# Nanobody variants against a Methanomicrobiaceae polymer-forming cytoskeletal protein

A glutamate on one strand of the target, a polymer-forming cytoskeletal protein from Methanomicrobiaceae, sat cradled by the CDR2 loop of the starting nanobody (VHH). All structures and binding effects described here came from computational prediction, and none was measured.

Target sequence: MKVFRDGNTFIAPAGSYFEGNVKINGDFVVPPLTHFWGVLDVAGNLELGPRSSVKSRVLCRNAVIGPHTEINGPLRASGDVTICDSAKIKTIEAAGDVILRPGVETGDVKSEGTIYVYGKVKSGKLFGRQVKVLRDPIQNPNPVSEDPRVPLRKDRSSSL

Starting nanobody: QVQLVESGGGLVRPGGSLRLSCAASGSIFWGYILGWYRQAPGKQRELVARIYTGIITRYADSVKGRFTISRDNAKNAVYLQMNSLKPEDTAVYYCNALDYERGLRQYWGQGTQVTVSS

The two are predicted to dock like this:
């Protein structure tokens, strides 16, 4: 199974299926519909594309976990974690902030920072320095943000 | 099929700032790597900045610390904030989308002119 390389960023090929454990010594970009049967161990940042799956644990620095993904083991991040809409994760542990978007299903979530819950989420216990429950900012668009996580946390009405 | 439309170019003095915007048709942020390239007269098109889904970025050495790429999923837009502009930054800037689901197919905008001059 080949992995494309762009400097220190590794990119999985579309439609990839990894039978064993995967260890990436940099940042890892995973396209949609990519499936891992073993451990996914990423030294850098992980971007896991929509509808992808990992059958075992995921280790990384920062993570963006795409919508409708499934991680059947613990997700352990040494930085920030964003879990996009309707993803299913067994448990989450992050040294930074955790963002849970609408429709996410997870077990216990542990964060050394703030856990942001946007809309309706099914979770176990949430352990963070703070837990903030907010309206989904995508339904109420915010000003342009340079943060790749969810838009600024404002309660703002707007029409589509 | 993806359509990309750039805006925000113009004439600016050295040391000034501009913000380029690129509007994309449809929901393209997943499955696509987005970027900005530039081409000065008589030179080859070169990468300026690249952003994957939101947290992984790459910059050309000549723009590190001065330019920032970002994307806004709600607006289907990608941005290039250009600070501390130099005459060497004068070029046509192109928005690019690389479809890594379909064999690394690329889509290009029409370009927006940035001129940095006294």
């Amino acid at each position: 199974m080949k992995v494309f390389r762009d400097g220190n960023t590794f990119i999985a090929p579309a439609g990839s299926y990894f039978e064993g454990n995967v260890k990436i010594n940099g940042d890892f970009v995973v396209p949609p519909l990519t499936h891992f049967w073993g451990v996914l161990d990423v030294a850098g940042n992980l971007e896991l594309g929509p509808r992808s799956s990992v059958k075992s644990r995921v280790l990384c620095r920062n993570a963006v976990i795409g919508p409708h993904t499934e991680i059947n083991g613990p997700l352990r991040a040494s930085g920030d974690v964003t879990i996009c809409d309707s993803a299913k994760i067994k448990t989450i542990e992050a040294a930074g902030d955790v963002i849970l978007r609408p429709g996410v299903e997870t077990g216990d979530v542990k964060s050394e920072g703030t856990i942001y819950v946007y809309g309706k989420v099914k979770s176990g216990k949430l352990f963070g320095r703070q837990v903030k429950v907010l309206r989904d900012p995508i339904q109420n668009p915010n000003p342009v943000s340079e943060d790749p996580r969810v838009p600024l946390r404002k309660d703002r009405s707007s029409s589509l | 099929q993806v359509q990309l439309v750039e805006s925000g170019g113009g004439l600016v003095r050295p040391g000034g700032s501009l913000r380029l915007s690129c509007a994309a048709s449809g929901s393209i942020f997943w499955g696509y790597i987005l970027g900005w390239y530039r081409q000065a007269p008589g030179k080859q098109r070169e990468l300026v900045a690249r952003i994957y889904t939101g947290i992984i970025t790459r910059y050309a050495d000549s723009v590190k610390g001065r330019f920032t790429i970002s994307r806004d999923n709600a607006k289907n837009a990608v941005y290039l904030q250009m600070n501390s502009l130099k005459p060497e930054d004068t070029a046509v800037y192109y928005c690019n989308a690389l479809d890594y689901e379909r064999g690394l197919r690329q889509y290009w905008g029409q370009g927006t002119q940035v001129t940095v001059s006294s």

Numbering is sequential along each chain, with no antibody scheme applied. That glutamate, Glu47, was hydrogen bonded to the backbone of nanobody residues 53 to 56. The nanobody's Arg50, Tyr52 and Arg58 engaged target Asp6, while CDR1 and CDR3 lay against proline-containing loops. Each variant was compared with the baseline, the best design up to that point.

Variant 1. For this binder, Y52H was predicted to hinder binding. Tyr52 in CDR2 had hydrogen bonded to target Asp6 and rested against Thr9, Ile11 and Val29. With histidine, the nanobody could not be placed reliably. The shorter, more polar ring probably could not both reach the aspartate and cover the nonpolar strand surface.

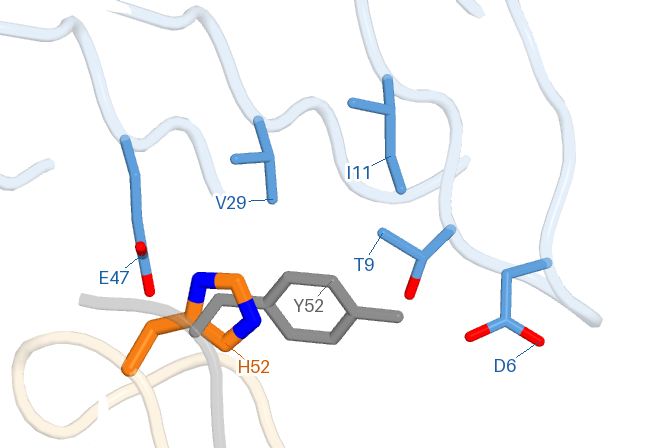
Y52H near target Asp6, Thr9, Ile11 and Val29, with the old side chain gray, the new one orange and target residues blue. Only one of the repeated predictions is pictured each time, with dashes for its possible hydrogen bonds; the text goes by what most predictions agree on, which may be fewer bonds.

Variant 2. Y100H left predicted binding about level with the baseline. Tyr100 in CDR3 had touched target Val29 and Pro31. In an adjusted pose, histidine kept Pro31, traded Val29 for Ile11 and hydrogen bonded to the backbone of Ala12. Gains and losses may have cancelled, and the tyrosine stayed.

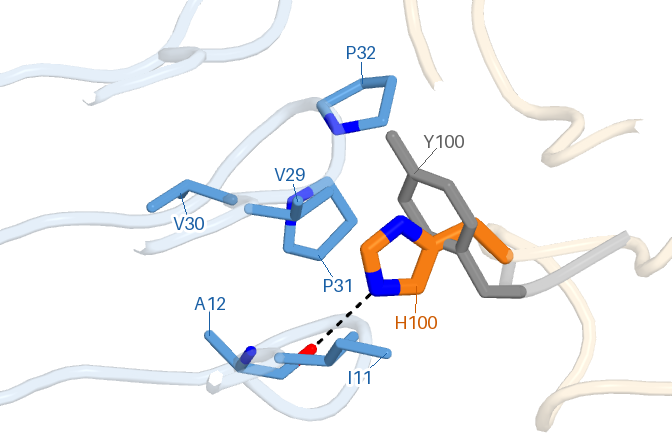
Y100H with target Ile11, Ala12, Val29 and Pro31.

Variant 3. Given R50Y, the model expected diminished binding. Arg50 in CDR2 had formed a salt bridge with target Asp6, and the variant had no dependable binding geometry. Tyrosine carries no positive charge, so losing the ion pair was the likely cause.

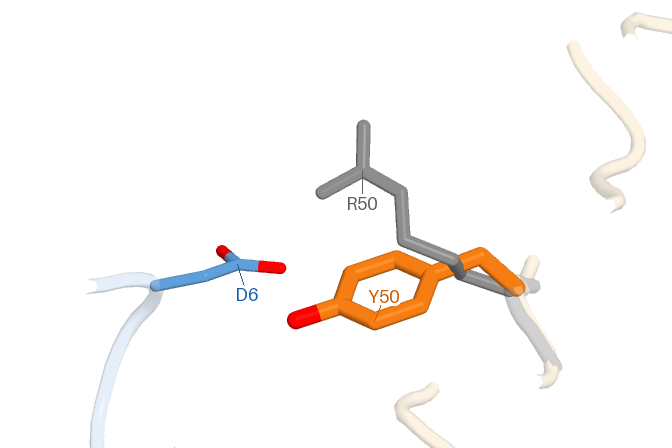
R50Y and target Asp6, with the variant laid onto the earlier design's pose.

Variant 4. W30L was predicted to weaken binding. Trp30 in CDR1 had spread across target Gly49, Pro50, Val64, Gly66 and Pro67, whereas leucine left the complex uncertain. Glycines and prolines offer a surface well suited to a broad aromatic ring, and leucine presumably covered too little of it.

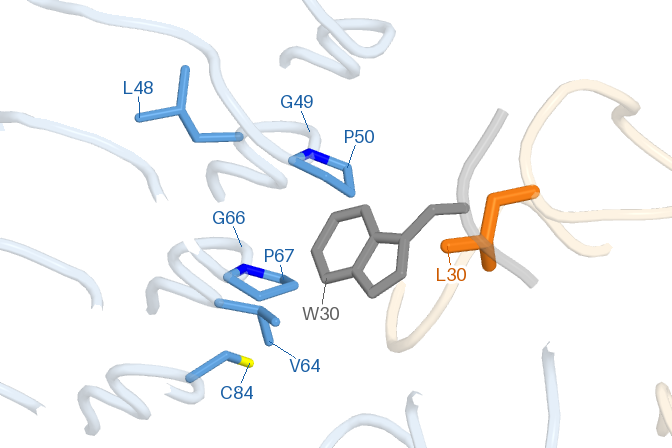
W30L among target Gly49, Pro50, Val64, Gly66 and Pro67.

Variant 5. G31R sent predicted binding far above the baseline. Gly31 in CDR1 had only grazed target Pro32, and arginine found no consistent partner, so its own contacts did not explain the gain. The nanobody resettled: Trp30 gained target Glu47 and lost Pro67, Tyr100 gained Ile11, and Glu101 left Pro32. Replacing a flexible glycine may have steadied the loop. This variant became the baseline.

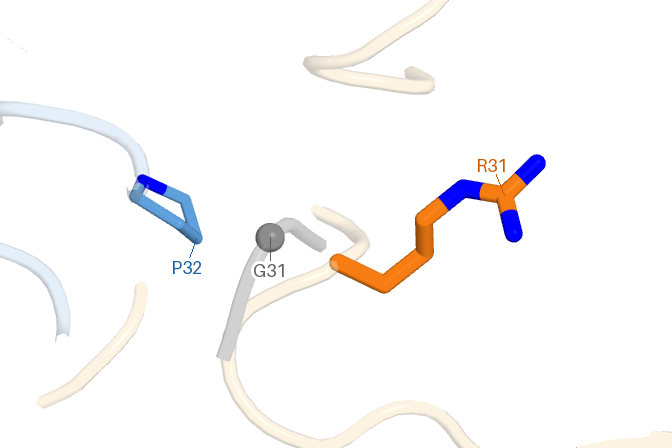
G31R beside target Pro32.

Variant 6. Given W30T, the model expected greatly diminished binding. Trp30 had by then been lying over target Glu47 through Pro50, plus Val64 and Gly66. Threonine held none of these steadily, and in the altered pose the nanobody's Ile55 lost its packing with Glu47, as did Tyr100 with Ile11. Like leucine, threonine seemed too small to replace the indole.

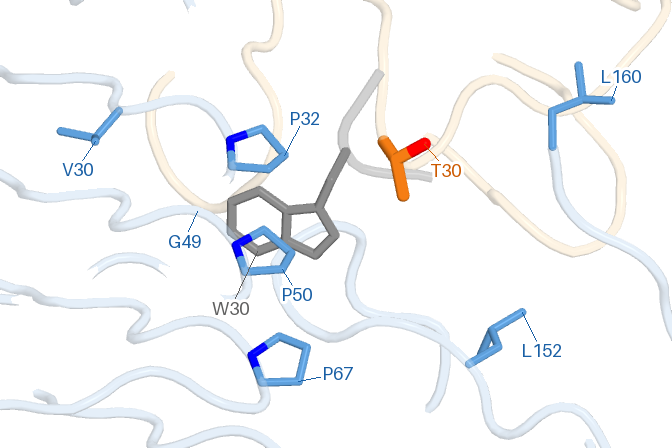
W30T with target Pro32, Gly49, Pro50 and Pro67.

Variant 7. L104I was predicted to hinder binding severely. Leu104 in CDR3 had leaned on target Phe4. Isoleucine did not maintain that contact, the nanobody moved, and its Tyr100 came off target Val29. The two isomers are similarly hydrophobic, which suggested that branching closer to the backbone spoiled the reach or the loop's shape.

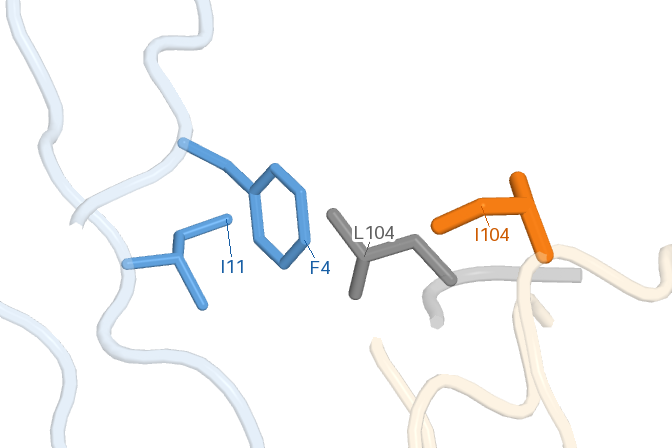
L104I near target Phe4 and Ile11.

Variant 8. T53N raised predicted binding over the baseline. Asparagine at this CDR2 position bonded to target Glu47 through both backbone and side chain, just as threonine had. As the pose changed, the nanobody's Phe29 picked up target Pro50, Asp147 and Pro148, while Trp30 lost Val64. The amide may have met the carboxylate at a better angle, though the contacts did not establish this. T53N was carried forward alongside G31R.

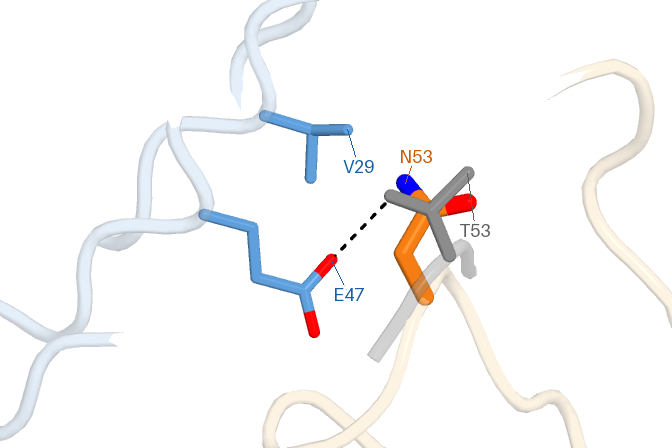
T53N with target Val29 and Glu47.

Variant 9. Given I55V, the model expected reduced binding. Ile55 in CDR2 had contacted target Glu47, Asn62, Ala63 and Val64. Valine kept the backbone bond and the packing with Glu47 and Val64, but no longer reached Asn62 or Ala63, so it probably underfilled the space. The accompanying movement took the nanobody's Phe29 off target Asp147 and Pro148.

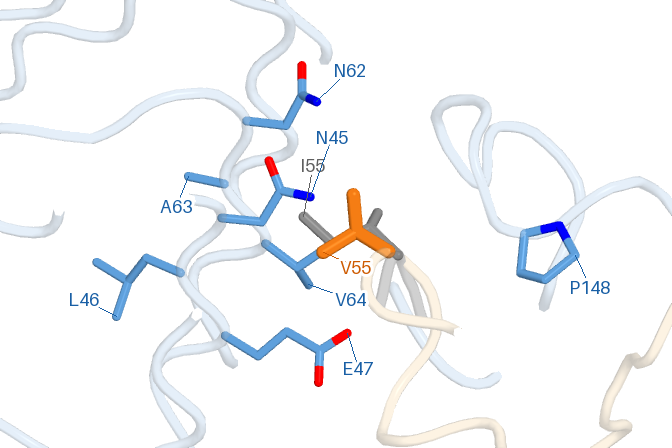
I55V against target Glu47, Asn62, Ala63 and Val64.

Variant 10. For this binder, I56A was predicted to be very damaging. Ile56 in CDR2 had nestled against target Asp27, Asn45 and Glu47 while its backbone bonded to Glu47. Alanine gave no trustworthy pose. Although those neighbours are polar, the isoleucine's bulk probably supported the loop and sheltered its hydrogen bonds from water.

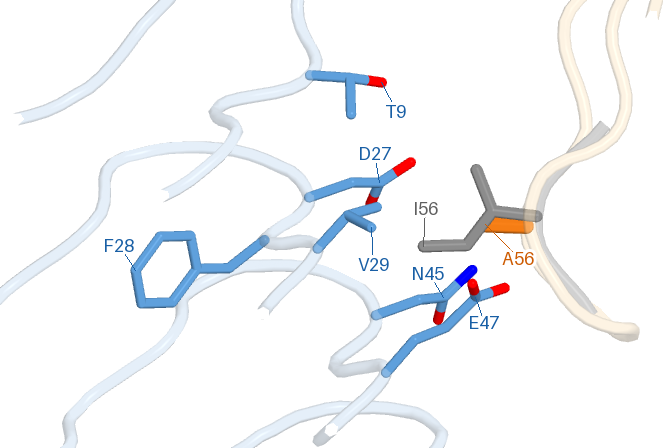
I56A among target Asp27, Asn45 and Glu47.

Variant 11. Y100F lowered predicted binding relative to the baseline. Phenylalanine retained the tyrosine's contacts with target Ile11 and Val29 and added Pro31, while the nanobody's Phe29 lost target Pro148. Local packing therefore did not account for the drop. Since histidine had been tolerated in an earlier baseline, a polar group on this ring may have mattered.

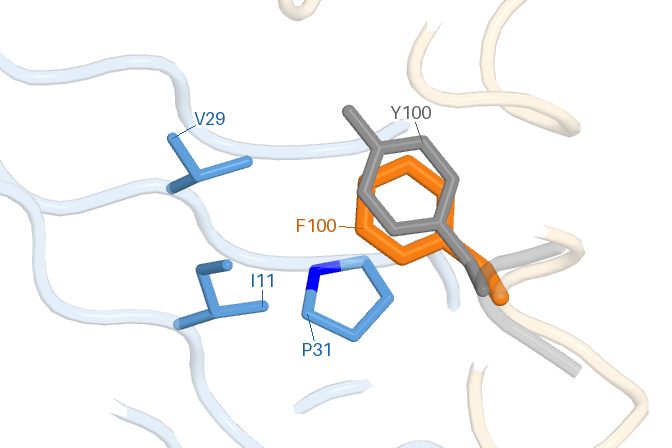
Y100F against target Ile11, Val29 and Pro31.

Variant 12. Given I55Y, the model expected much poorer binding. Tyrosine kept most of the isoleucine's contacts, lost target Ala63, reached Asn45 and hydrogen bonded to Asn62 and Arg153. However, the nanobody was displaced, and its Phe29 left target Asp147 and Pro148. Together with the valine result, this suggested a space fitted to isoleucine, where extra bonds could not offset an oversized ring.

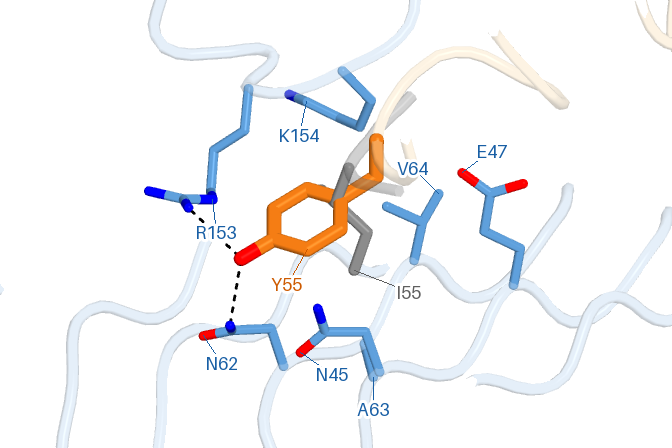
Ile55 replaced by tyrosine (I55Y), with target Asn45, Glu47, Asn62, Val64 and Arg153.

Variant 13. F29S was predicted to be roughly binding-neutral. Phe29 in CDR1 had touched target Pro50, Pro67, Asp147 and Pro148, and serine had no lasting partner. After some repositioning, the nanobody's Trp30 regained target Val64 and Asn53 sat more closely against Glu47. The Phe29 contacts thus looked dispensable, making their loss a poor explanation for other variants' declines. The baseline kept phenylalanine.

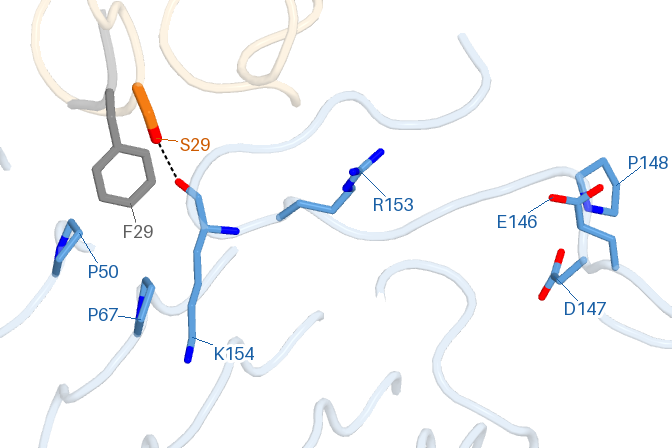
F29S near target Pro50, Pro67, Asp147 and Pro148.

Variant 14. I56T put predicted binding far below the baseline. Threonine kept the backbone bond to target Glu47 and added a side-chain bond, but of the isoleucine's packing partners only Asp27 remained. In the rearranged complex, the nanobody's Gly54 lost its backbone bond to Glu47, and Phe29 lost Asp147 and Pro148. As with alanine, the missing nonpolar bulk appeared to be the problem.

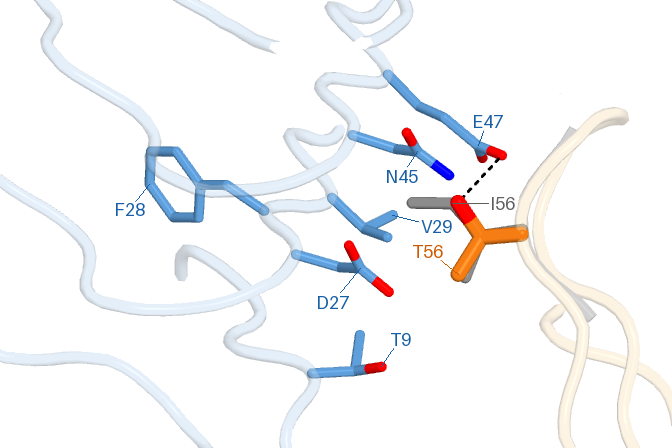
I56T with target Asp27, Asn45 and Glu47.

Variant 15. Given N53S, the model expected weaker binding. Serine still touched target Glu47 and bonded to it through the backbone, but the asparagine's side-chain hydrogen bond was gone. The pose also drifted, separating the nanobody's Phe29 from target Asp147. The short hydroxyl was presumably less well placed than the amide to meet the carboxylate.

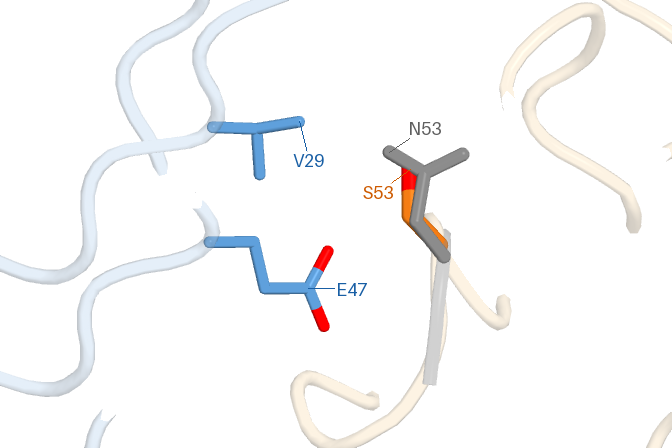
N53S beside target Val29 and Glu47.

Variant 16. For this binder, N53R was predicted to hinder binding greatly. Arginine kept the backbone bond and lay against target Glu47, but formed no salt bridge to replace the asparagine's side-chain bond. CDR1 was disturbed too: Phe29 lost target Pro50 and Pro67, and Trp30 lost Glu47. Despite its complementary charge, arginine was probably too long for this spot.

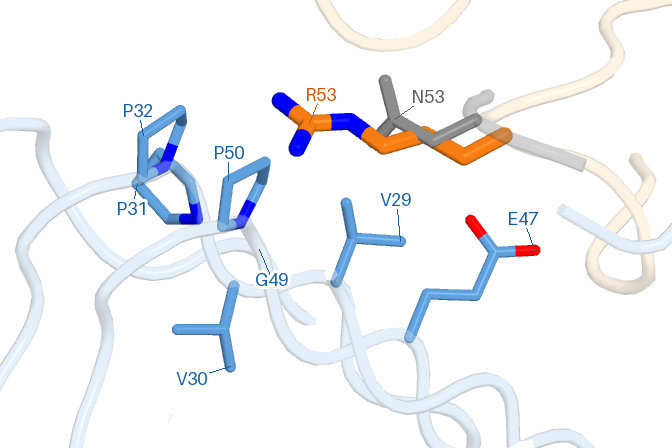
N53R with target Val29, Glu47, Gly49 and Pro50.

Variant 17. L104D brought predicted binding sharply down from the baseline. Aspartate gave up the leucine's contact with target Phe4, and the nanobody shifted, its Trp30 losing target Pro32 and its Phe29 losing Asp147 and Pro148. A carboxylate is a poor partner for a phenyl face. Taken with the isoleucine result, this implied that both nonpolar character and shape counted here.

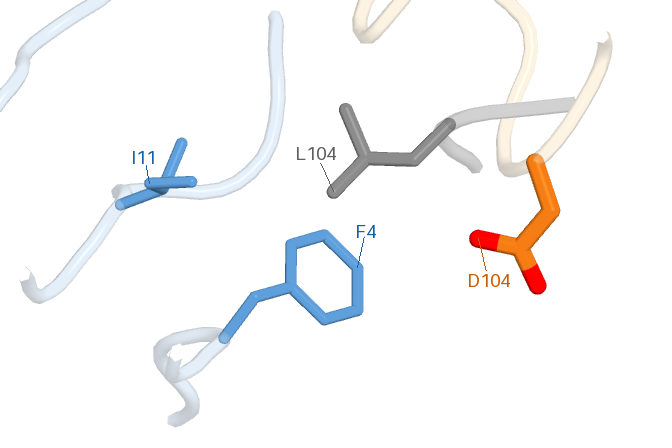
L104D near target Phe4 and Ile11.

Variant 18. Given G54A, the model expected improved binding. Alanine preserved the backbone bond from this CDR2 position to target Glu47 and, with a change of pose, added a contact with Val64. Its methyl group probably filled a small gap and may also have stiffened the turn. The substitution was kept.

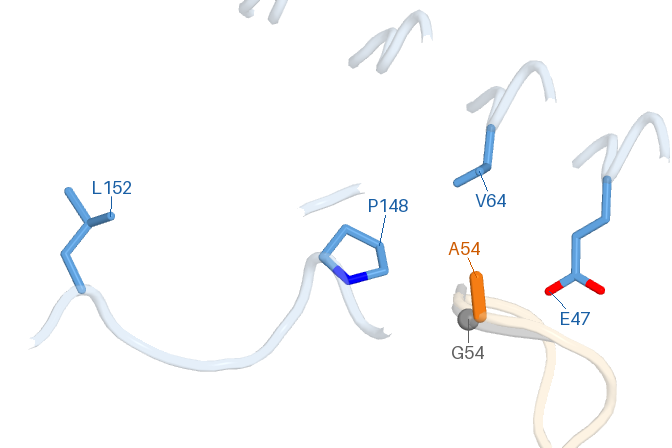
G54A with target Glu47 and Val64.

The best design overall was G31R/T53N/G54A. Its modelled interface was confident, and its predicted binding was far better than that of the starting nanobody.

Final nanobody: QVQLVESGGGLVRPGGSLRLSCAASGSIFWRYILGWYRQAPGKQRELVARIYNAIITRYADSVKGRFTISRDNAKNAVYLQMNSLKPEDTAVYYCNALDYERGLRQYWGQGTQVTVSS

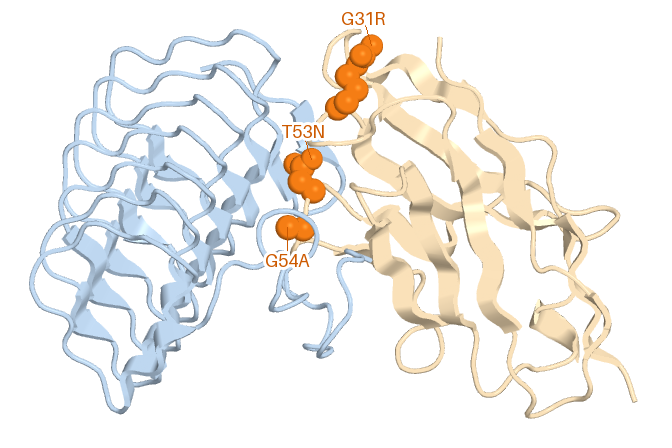
The final complex, with the target pale blue, the nanobody pale orange and side chains that differ from the start as orange spheres.

The predictions favored a binder that wrapped target Glu47 in backbone hydrogen bonds from CDR2 positions 53 to 56. The preferred side chains there were asparagine at 53 to bond with the carboxylate, alanine at 54 to meet Val64, and isoleucines at 55 and 56 for close packing. At target Asp6, they favored a positive charge at binder position 50 and tyrosine at 52; Arg58 also formed a salt bridge there but was never varied.

Around this core, the predictions favored tryptophan at 30 over the target's Gly49 and Pro50, leucine at 104 against Phe4, and a ring with a polar group at 100. Arginine at 31 was strongly preferred to glycine, apparently through an indirect effect, while position 29 tolerated serine. The changes to avoid were shrinking binder residues 30, 52, 55 or 56, removing the charge at 50, putting long or bulky side chains at 53 or 55, and altering the shape or polarity of Leu104. New hydrogen bonds at 55 or 56 did not make up for losing the isoleucine's fit.